# Mutating an antibody Fv against a phage VRR-NUC domain protein

The target is a VRR-NUC domain containing protein from an uncultured Caudovirales phage.

Target sequence (residues cited without a prefix): MEMTESEFKDIIIAVAKRYGWLIHHDLPAQNSRGRWGTHIQGDVGFPDLVLLHPVSGKLYIVELKSDKGKLTPGQKRWMMAFENAGIYNTVLKPNDMEYALYLLTNHQI

Starting Fv (heavy chain H:, light chain L:, each numbered sequentially): VH: QVQLVETGGGLVQPGGSLRLSCEASEINFDLLTLTWVRQAPGKGLEWVSLISPLGKTFLSDSLKGRFTVSRDNSKNTMNLEMNSLRAGDTAVYYCARRLGTNSPIIAVWGQGTTVTVSS VL: AIQLTQSPSSLSASVGDRVTITCQATHDIDDDLNWYQQKPGKAPKLLIYDSDFLMTGVPSRFSGSGFGTTFTFTISSLQPEDIATYFCHQVYNGKSIFGPGTKVEIK

This is the structural model for those sequences.
Amino acid sequence: MEMTESEFKDIIIAVAKRYGWLIHHDLPAQNSRGRWGTHIQGDVGFPDLVLLHPVSGKLYIVELKSDKGKLTPGQKRWMMAFENAGIYNTVLKPNDMEYALYLLTNHQI
Amino acid sequence: QVQLVETGGGLVQPGGSLRLSCEASEINFDLLTLTWVRQAPGKGLEWVSLISPLGKTFLSDSLKGRFTVSRDNSKNTMNLEMNSLRAGDTAVYYCARRLGTNSPIIAVWGQGTTVTVSS
Amino acid sequence: AIQLTQSPSSLSASVGDRVTITCQATHDIDDDLNWYQQKPGKAPKLLIYDSDFLMTGVPSRFSGSGFGTTFTFTISSLQPEDIATYFCHQVYNGKSIFGPGTKVEIK
């Protein structure tokens, strides 16, 4: 069974909200002609999710992909820049679900 | 800003054992996907093993049965247990961070620790 | 399993020369090929990932190209500090594969 990127994202966001994470992500919006797009200012390819837990202080920059999805050039640029800045960032796919859920639920010690 | 430091290298006799450790200076150690790569004198790079954040391990087929990779998140270390050592295992052993569990990129390397197997 | 080969195994060139190294994969790997530089006694350093994307801080004289099974790495004007061995590299399903390396020296 193949999960879409959108289905995976919905699961991750739902779990993150349940476990107290502050979440930032862009949602697609319809324009006046009913077409979907994401409106941004700045460089394209910013990671899908910023997750900050206000209690533990953990900050994760996360790109979500389907199992067969690949990073775009813009996404690669952003992720390598975060790496150079020393900011934890990662790519998660549905095959990483067990790890993704662990990451979101084991923020308290 | 992640820094990786290998320790545990040294001189060992054939048939002996040695344990290498890789310590990360990162408070998010439990999130790192980590790998061992070795390089024999005058030779190319050879991948040895990988361990995921949740402890799933991968090992080079030629080293199965002799080497074991593990991690101890309470000590921020990844370990490589090497048994039945042979002269061909003489190398500099590097630990390195792979960017994500399913990412193709090795982004950060340690400085390496030298293992010498000789009589 | 994917195997990588490189040519040449070594080369010697003058400062200012253009240097080209080729890497071949036994199977189509799209653009999933990286290039590492290793200077004597040092850890490898990632220069290029996914065929043609330069890491931040890597001089623009370095470049890469290729898709599928054949990839090239180029130094447009060789400098003394570029003396190193260069490895192509691929990660597949948790495993890391390196090419045999190309040693670059100055005449």

All structures and outcomes here are computed rather than measured, and real binding may differ.

## Round 1: H:T101V/L:D50W

Predicted affinity holds steady with H:T101V/L:D50W, so the starting design remains the current lead. In CDR-L2, L:Asp50 forms a salt bridge with Lys76, whereas tryptophan rests against Lys76 and Leu71, perhaps offsetting the lost charge with nonpolar contact. In CDR-H3, H:Thr101 only grazes Asp96, and valine finds no lasting partner.

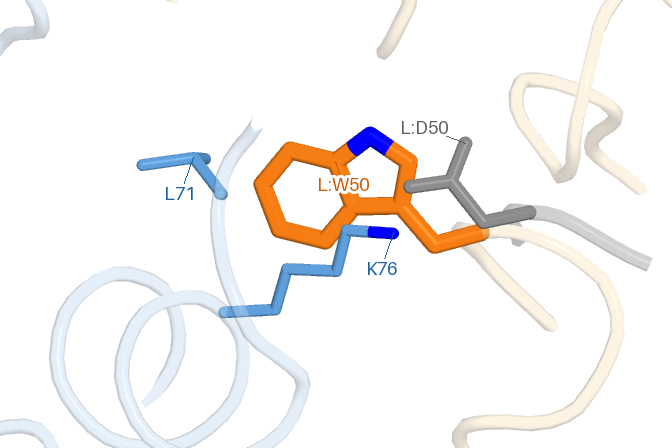
L:D50W beside Leu71 and Lys76, with the old side chain gray, the new one orange and target residues blue. The close-ups each come from a single predicted structure, whose polar contacts are dashed; the text counts only contacts that most of the models share.

## Round 2: L:D32N/L:Y49R

The L:D32N/L:Y49R variant is predicted to bind far worse and is discarded. It cannot be placed reliably, so only the original contacts offer clues. Asparagine removes the charge that pairs L:Asp32 with Lys70, while arginine puts a positive charge where framework L:Tyr49 lies against Lys76. Either could be unfavorable beside these lysines.

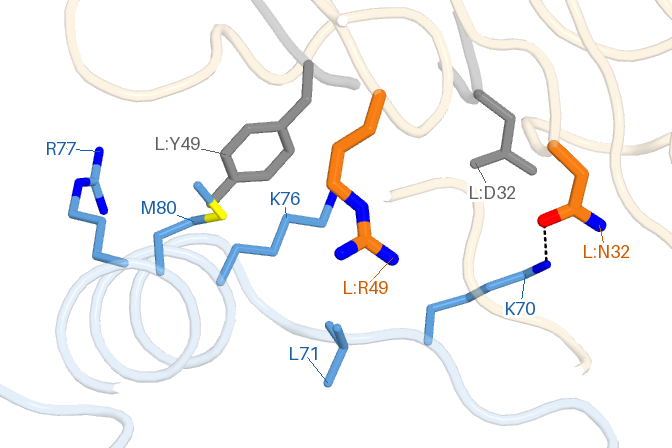
L:Y49R and L:D32N with Lys70, Leu71, Lys76, Arg77 and Met80.

## Round 3: L:D50T/L:M55L

L:D50T/L:M55L leaves predicted binding about the same, and the current lead stands. Threonine still touches Lys76 without the salt bridge, and leucine takes over methionine's hydrophobic contact with Met80. Together with round 1, this suggests that the charge on L:Asp50 is dispensable.

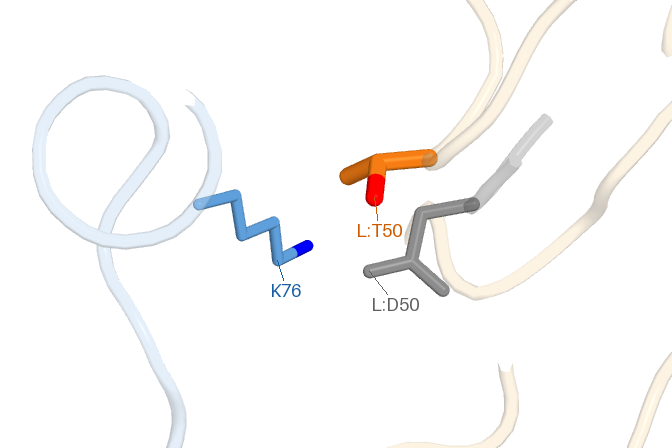
L:D50T beside Lys76.

## Round 4: H:L31I/L:Y49A

Predicted affinity falls with H:L31I/L:Y49A, which is set aside. In the current lead, H:Leu31 of CDR-H1 nestles among Tyr60, Tyr88 and Leu103. Isoleucine branches closer to the backbone and may fit less well, while alanine removes the ring that meets Lys76. The variant's pose is too uncertain to confirm either idea.

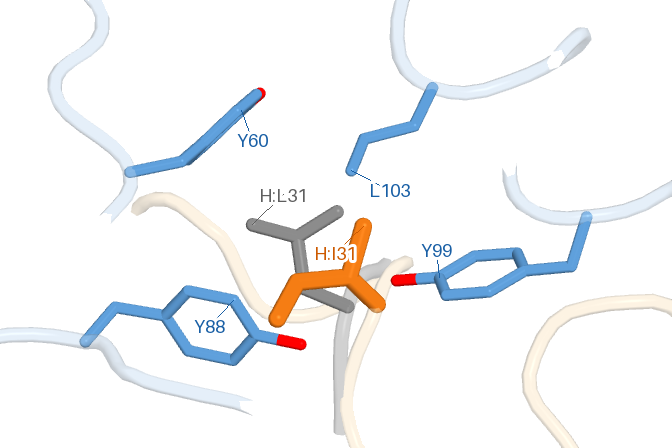
H:L31I, laid onto the earlier design's pose, with Tyr60, Tyr88, Tyr99 and Leu103.

## Round 5: H:L31I/L:Y49L

H:L31I/L:Y49L is also predicted to bind worse than the current lead, again with no dependable pose. Offering Lys76 a larger side chain than alanine does not rescue the design. The shared isoleucine could be responsible, but both variants also lose L:Tyr49.

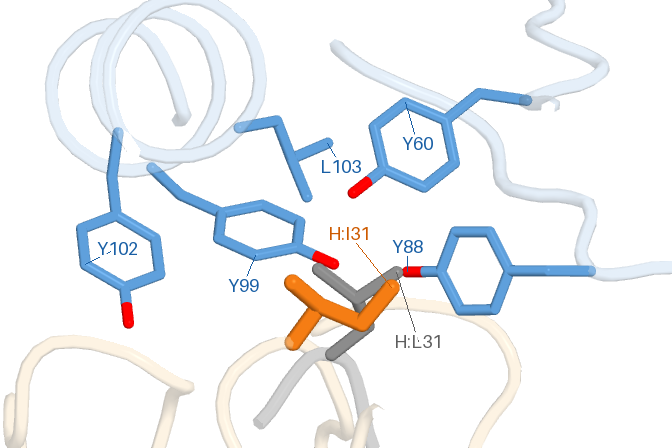
H:L31I among Tyr60, Tyr88, Tyr99, Tyr102 and Leu103.

## Round 6: H:G100S/H:N102Y

With H:G100S/H:N102Y, predicted affinity hardly moves, and neither mutation is kept. Serine settles against Thr90, which glycine only brushes. Tyrosine trades the hydrogen bond between H:Asn102 and Asp96 for contact with Val91 and Lys93, so gains and losses may cancel.

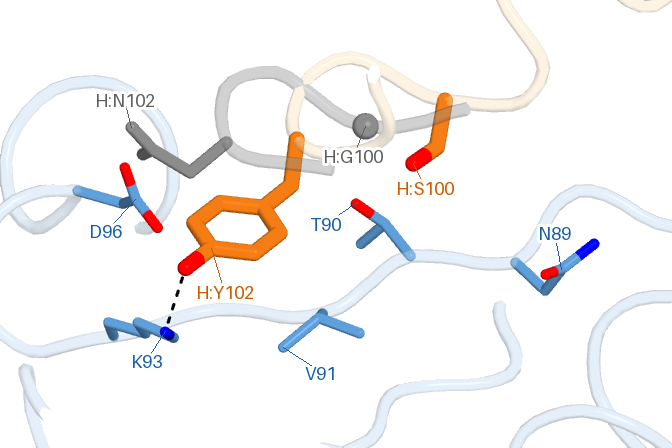
H:N102Y and H:G100S with Asn89, Thr90, Val91, Lys93 and Asp96.

## Round 7: H:A107L/L:L54R

The model predicts worse binding for H:A107L/L:L54R, and the pair is dropped. H:Ala107 in CDR-H3 sits against Glu83, where leucine needs more room in this pose, and L:Leu54 has no regular target partner. With the variant's placement unresolved, the contacts do not explain the decline.

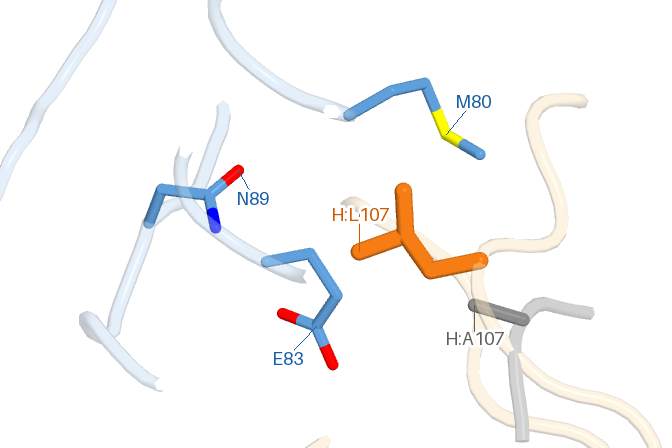
H:A107L near Met80, Glu83 and Asn89.

## Round 8: H:L99I/L:D32K

H:L99I/L:D32K lowers predicted affinity and is not retained. H:Leu99 only skims Glu83 and Asn89, whereas lysine at L:32 replaces a salt bridge to Lys70 with a like charge. Repulsion is plausible, although the pose is unreliable and the mutations are not tested separately.

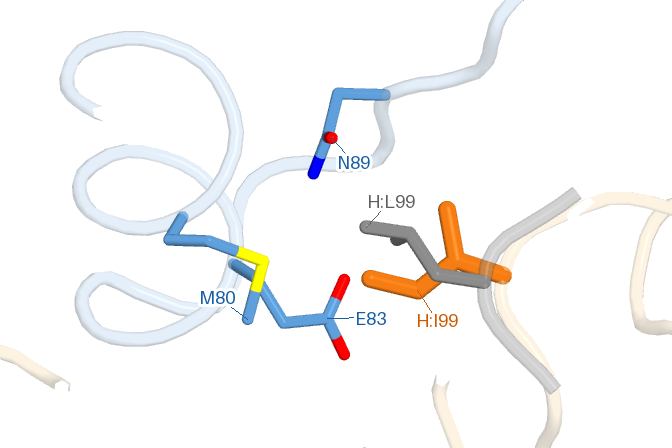
H:L99I near Met80, Glu83 and Asn89.

## Round 9: H:L54G/H:A107L

Binding is predicted to be worse with H:L54G/H:A107L, leaving the current lead unchanged. H:Leu54 in CDR-H2 covers Glu98, Tyr99 and Tyr102 on a target helix, and glycine has no side chain to do so. That loss may matter, but leucine beside Glu83 could contribute too, and no trustworthy pose emerges.

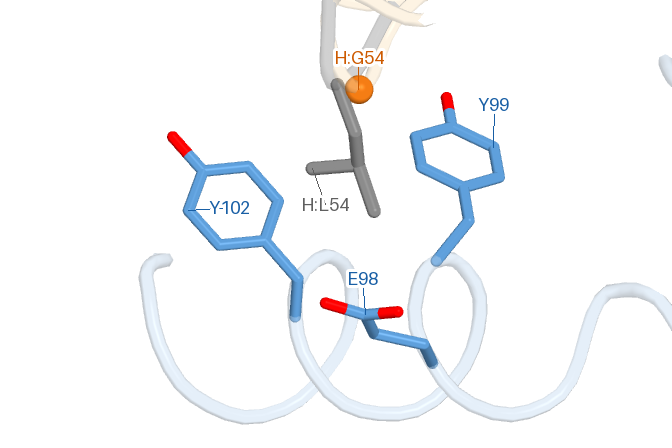
H:L54G, laid onto the earlier design's pose, with Glu98, Tyr99 and Tyr102.

## Round 10: H:D30E/H:G100Y

Predicted affinity rises with H:D30E/H:G100Y, which becomes the current lead. H:Asp30 makes only glancing contact with Tyr102, but the longer glutamate forms a salt bridge with Lys58 and a hydrogen bond with Tyr60. Tyrosine at H:100 spreads over Leu71, Met79, Thr90 and Val91, a largely nonpolar surface that glycine leaves mostly untouched.

Both mutations plausibly help. The pose also shifts, with H:Thr101 gaining a hydrogen bond to Tyr99 and H:Ala107 leaving Glu83.

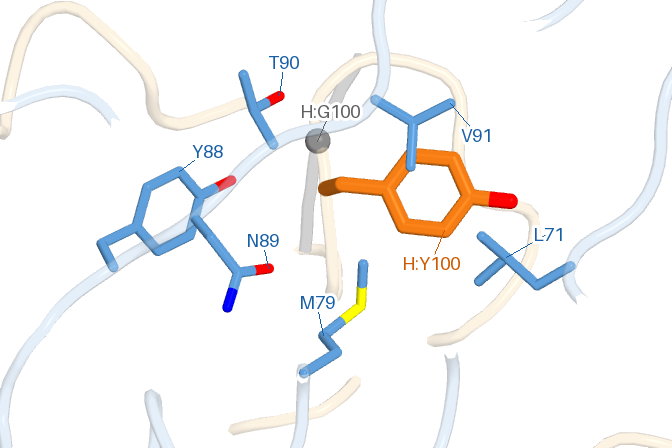
H:G100Y with Leu71, Met79, Tyr88, Asn89, Thr90 and Val91.

## Round 11: H:N28E/H:T101W

Adding H:N28E/H:T101W gives a design that is predicted to bind better still, and it takes over as the current lead. Glutamate turns the loose contact of H:Asn28 into a salt bridge with Lys58. Tryptophan gives up threonine's hydrogen bonds to Thr90 and Tyr99, but lies against Tyr99 and Asp96 and hydrogen-bonds to the latter. Charge pairing and a broad ring probably outweigh the lost bonds, which include that from H:Glu30 to Tyr60.

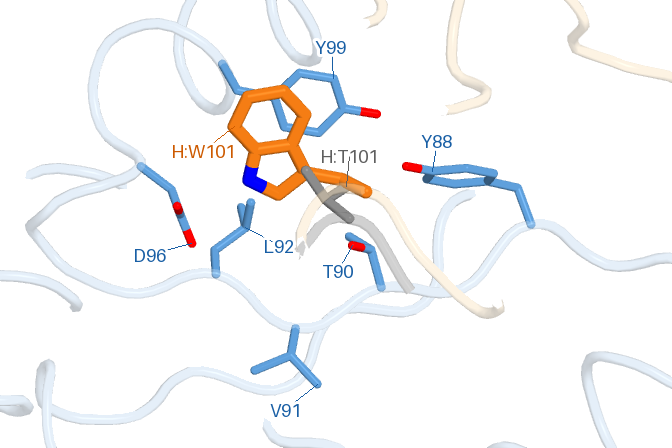
H:T101W with Tyr88, Thr90, Val91, Leu92, Asp96 and Tyr99.

## Round 12: H:A107L/L:K95P

H:A107L/L:K95P makes little difference to predicted affinity and is not adopted. Leucine reaches Glu83, which alanine no longer does, while L:95 stays out of contact as lysine or proline. Elsewhere, L:Thr56 loses a hydrogen bond to Asn84. Unlike in rounds 7 and 9, a design carrying H:Leu107 holds its ground, perhaps because the pose has shifted.

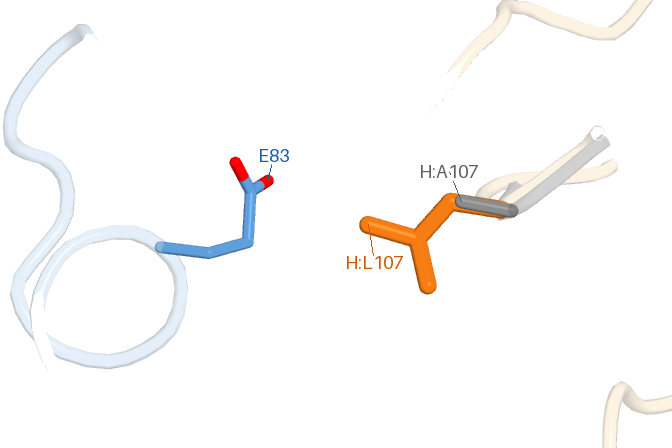
H:A107L beside Glu83.

## Round 13: H:L32R/H:A107L

The H:L32R/H:A107L variant is predicted to bind better and becomes the current lead. Arginine lies against Tyr88, where H:Leu32 has no stable contact, and its long, flat-ended side chain is well suited to an aromatic neighbor. H:Leu107 again meets Glu83. Nearby, H:Glu28 gains a hydrogen bond to Tyr60, and H:Glu30 and H:Leu31 reach Asn106. Comparison with round 12 points toward the arginine, though it is never tested alone.

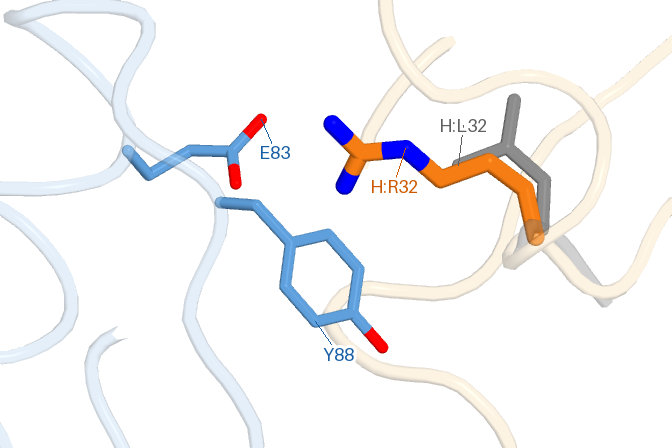
H:L32R with Glu83 and Tyr88.

## Round 14: H:Y100A/L:F53W

Predicted affinity drops under H:Y100A/L:F53W, so both are rejected. Alanine keeps the contact of H:Tyr100 with Thr90 but loses Val91. Tryptophan extends the contact of L:Phe53 from Lys76 to Pro73 and Arg77, yet this does not yield a net gain. The result fits round 10 in suggesting that H:100 benefits from a ring.

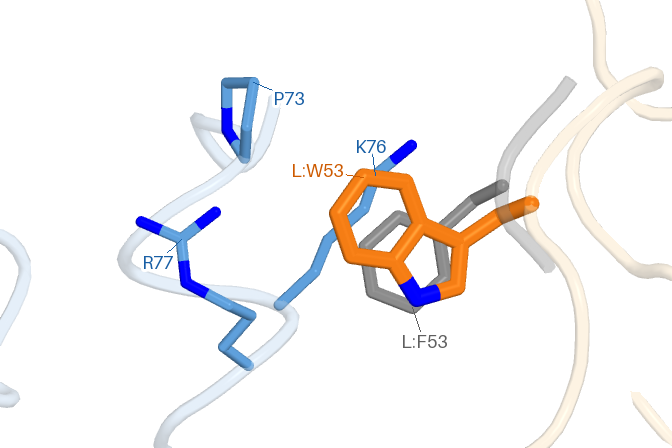
L:F53W beside Pro73, Lys76 and Arg77.

## Round 15: H:I105V/L:S96T

No real change in binding is predicted for H:I105V/L:S96T, and the current lead stays. These conservative mutations lie in CDR-H3 and CDR-L3, at positions that do not engage the target before or after.

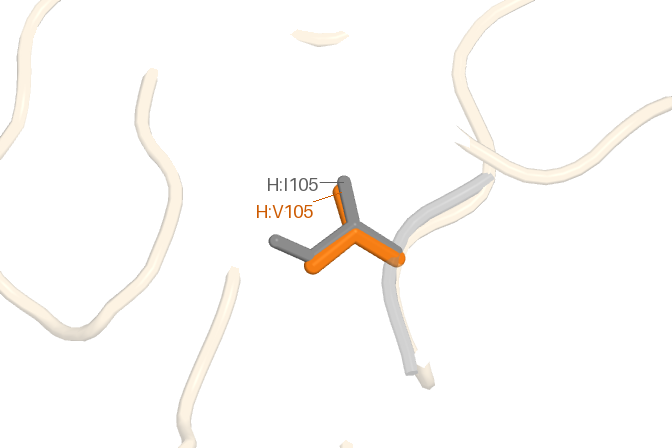
H:I105V, with no target residue close enough to draw.

## Round 16: L:V91T/L:N93T

L:V91T/L:N93T is predicted to bind about as well as the current lead and is not carried forward. Neither CDR-L3 position holds a target contact with either side chain, which probably explains the indifference.

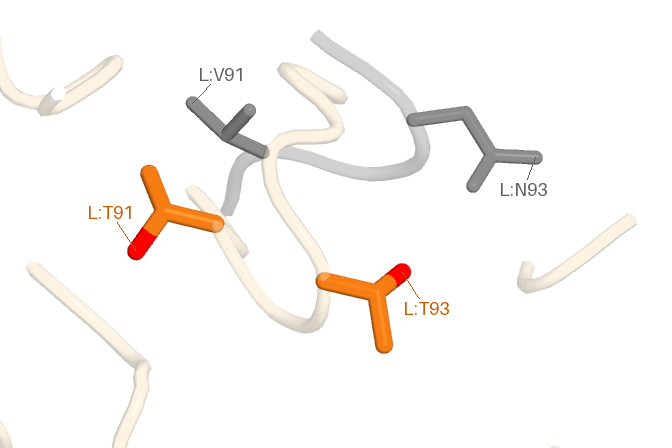
L:V91T and L:N93T, with no target residue close enough to draw.

## Round 17: H:R97E/L:D32E

Predicted affinity falls steeply with H:R97E/L:D32E, and the pair is discarded. Glutamate at L:32 preserves the salt bridge to Lys70, but the charge reversal at H:97 in CDR-H3 abolishes the one to Glu83. H:Glu28 also loses its hold on Tyr60 and Tyr88. The reversal is the likelier cause, although it is not isolated.

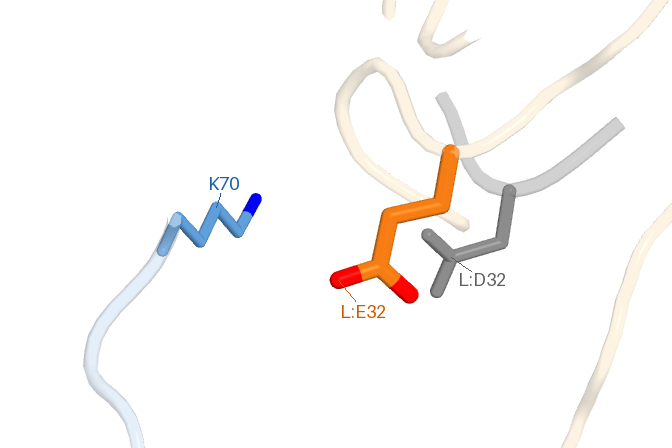
L:D32E beside Lys70.

## Round 18: H:L31W/H:Y100W

H:L31W/H:Y100W is predicted to bind worse and is not kept. Tryptophan at H:31 retains most of leucine's neighbors and hydrogen-bonds to Tyr60, while at H:100 it adds Leu71 to Thr90 and Val91. However, H:Glu30 loses its bonds to Tyr102 and Asn106, suggesting that extra bulk disturbs the fit of CDR-H1.

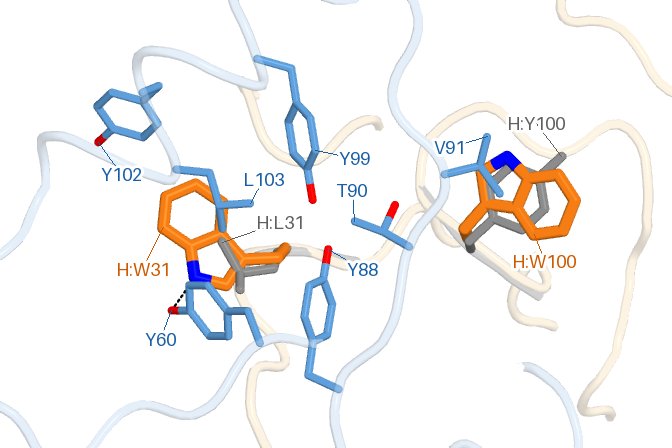
H:L31W and H:Y100W with Tyr60, Tyr88, Thr90, Val91, Tyr99, Tyr102 and Leu103.

## The final design and the target's preferences

The best design is that of round 13, carrying H:N28E/H:D30E/H:L32R/H:G100Y/H:T101W/H:A107L and the original light chain. It is predicted to bind far better than the start, with a confidently modelled interface.

Final sequence: VH: QVQLVETGGGLVQPGGSLRLSCEASEIEFELRTLTWVRQAPGKGLEWVSLISPLGKTFLSDSLKGRFTVSRDNSKNTMNLEMNSLRAGDTAVYYCARRLYWNSPIILVWGQGTTVTVSS VL: AIQLTQSPSSLSASVGDRVTITCQATHDIDDDLNWYQQKPGKAPKLLIYDSDFLMTGVPSRFSGSGFGTTFTFTISSLQPEDIATYFCHQVYNGKSIFGPGTKVEIK

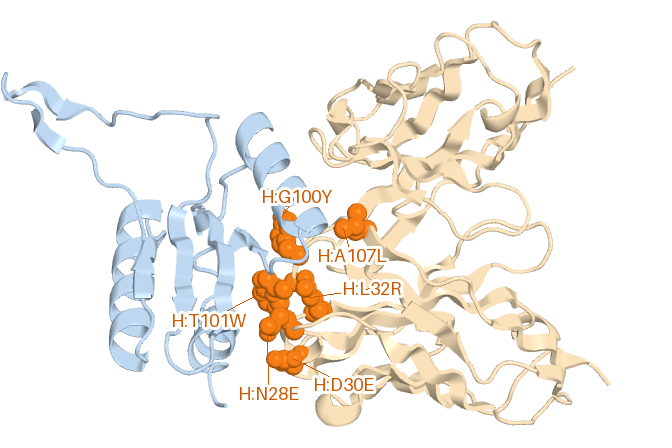
The final complex, with the target pale blue, the binder pale orange and mutated side chains as orange spheres.

The predictions favor complementary charges: glutamates at H:28 and H:30 for Lys58, arginine at H:97 for Glu83, and aspartates at L:30 to L:32 for Lys70. They also favor covering the target's aromatic and nonpolar surfaces. That means leucine at H:31 among Tyr60, Tyr88, Tyr102 and Leu103, arginine at H:32 against Tyr88, and leucine at H:54 against Glu98 and Tyr102. In CDR-H3, tyrosine at H:100 suits Thr90 and Val91, and tryptophan at H:101 suits Asp96 and Tyr99.

Because mutations come in pairs, these individual preferences remain inferences. L:50 and the tested CDR-L3 positions appear tolerant. The predictions argue against reversing the charge at H:97, removing the acid at L:32, replacing H:Leu31 or L:Tyr49, and shrinking H:Leu54 or H:Tyr100.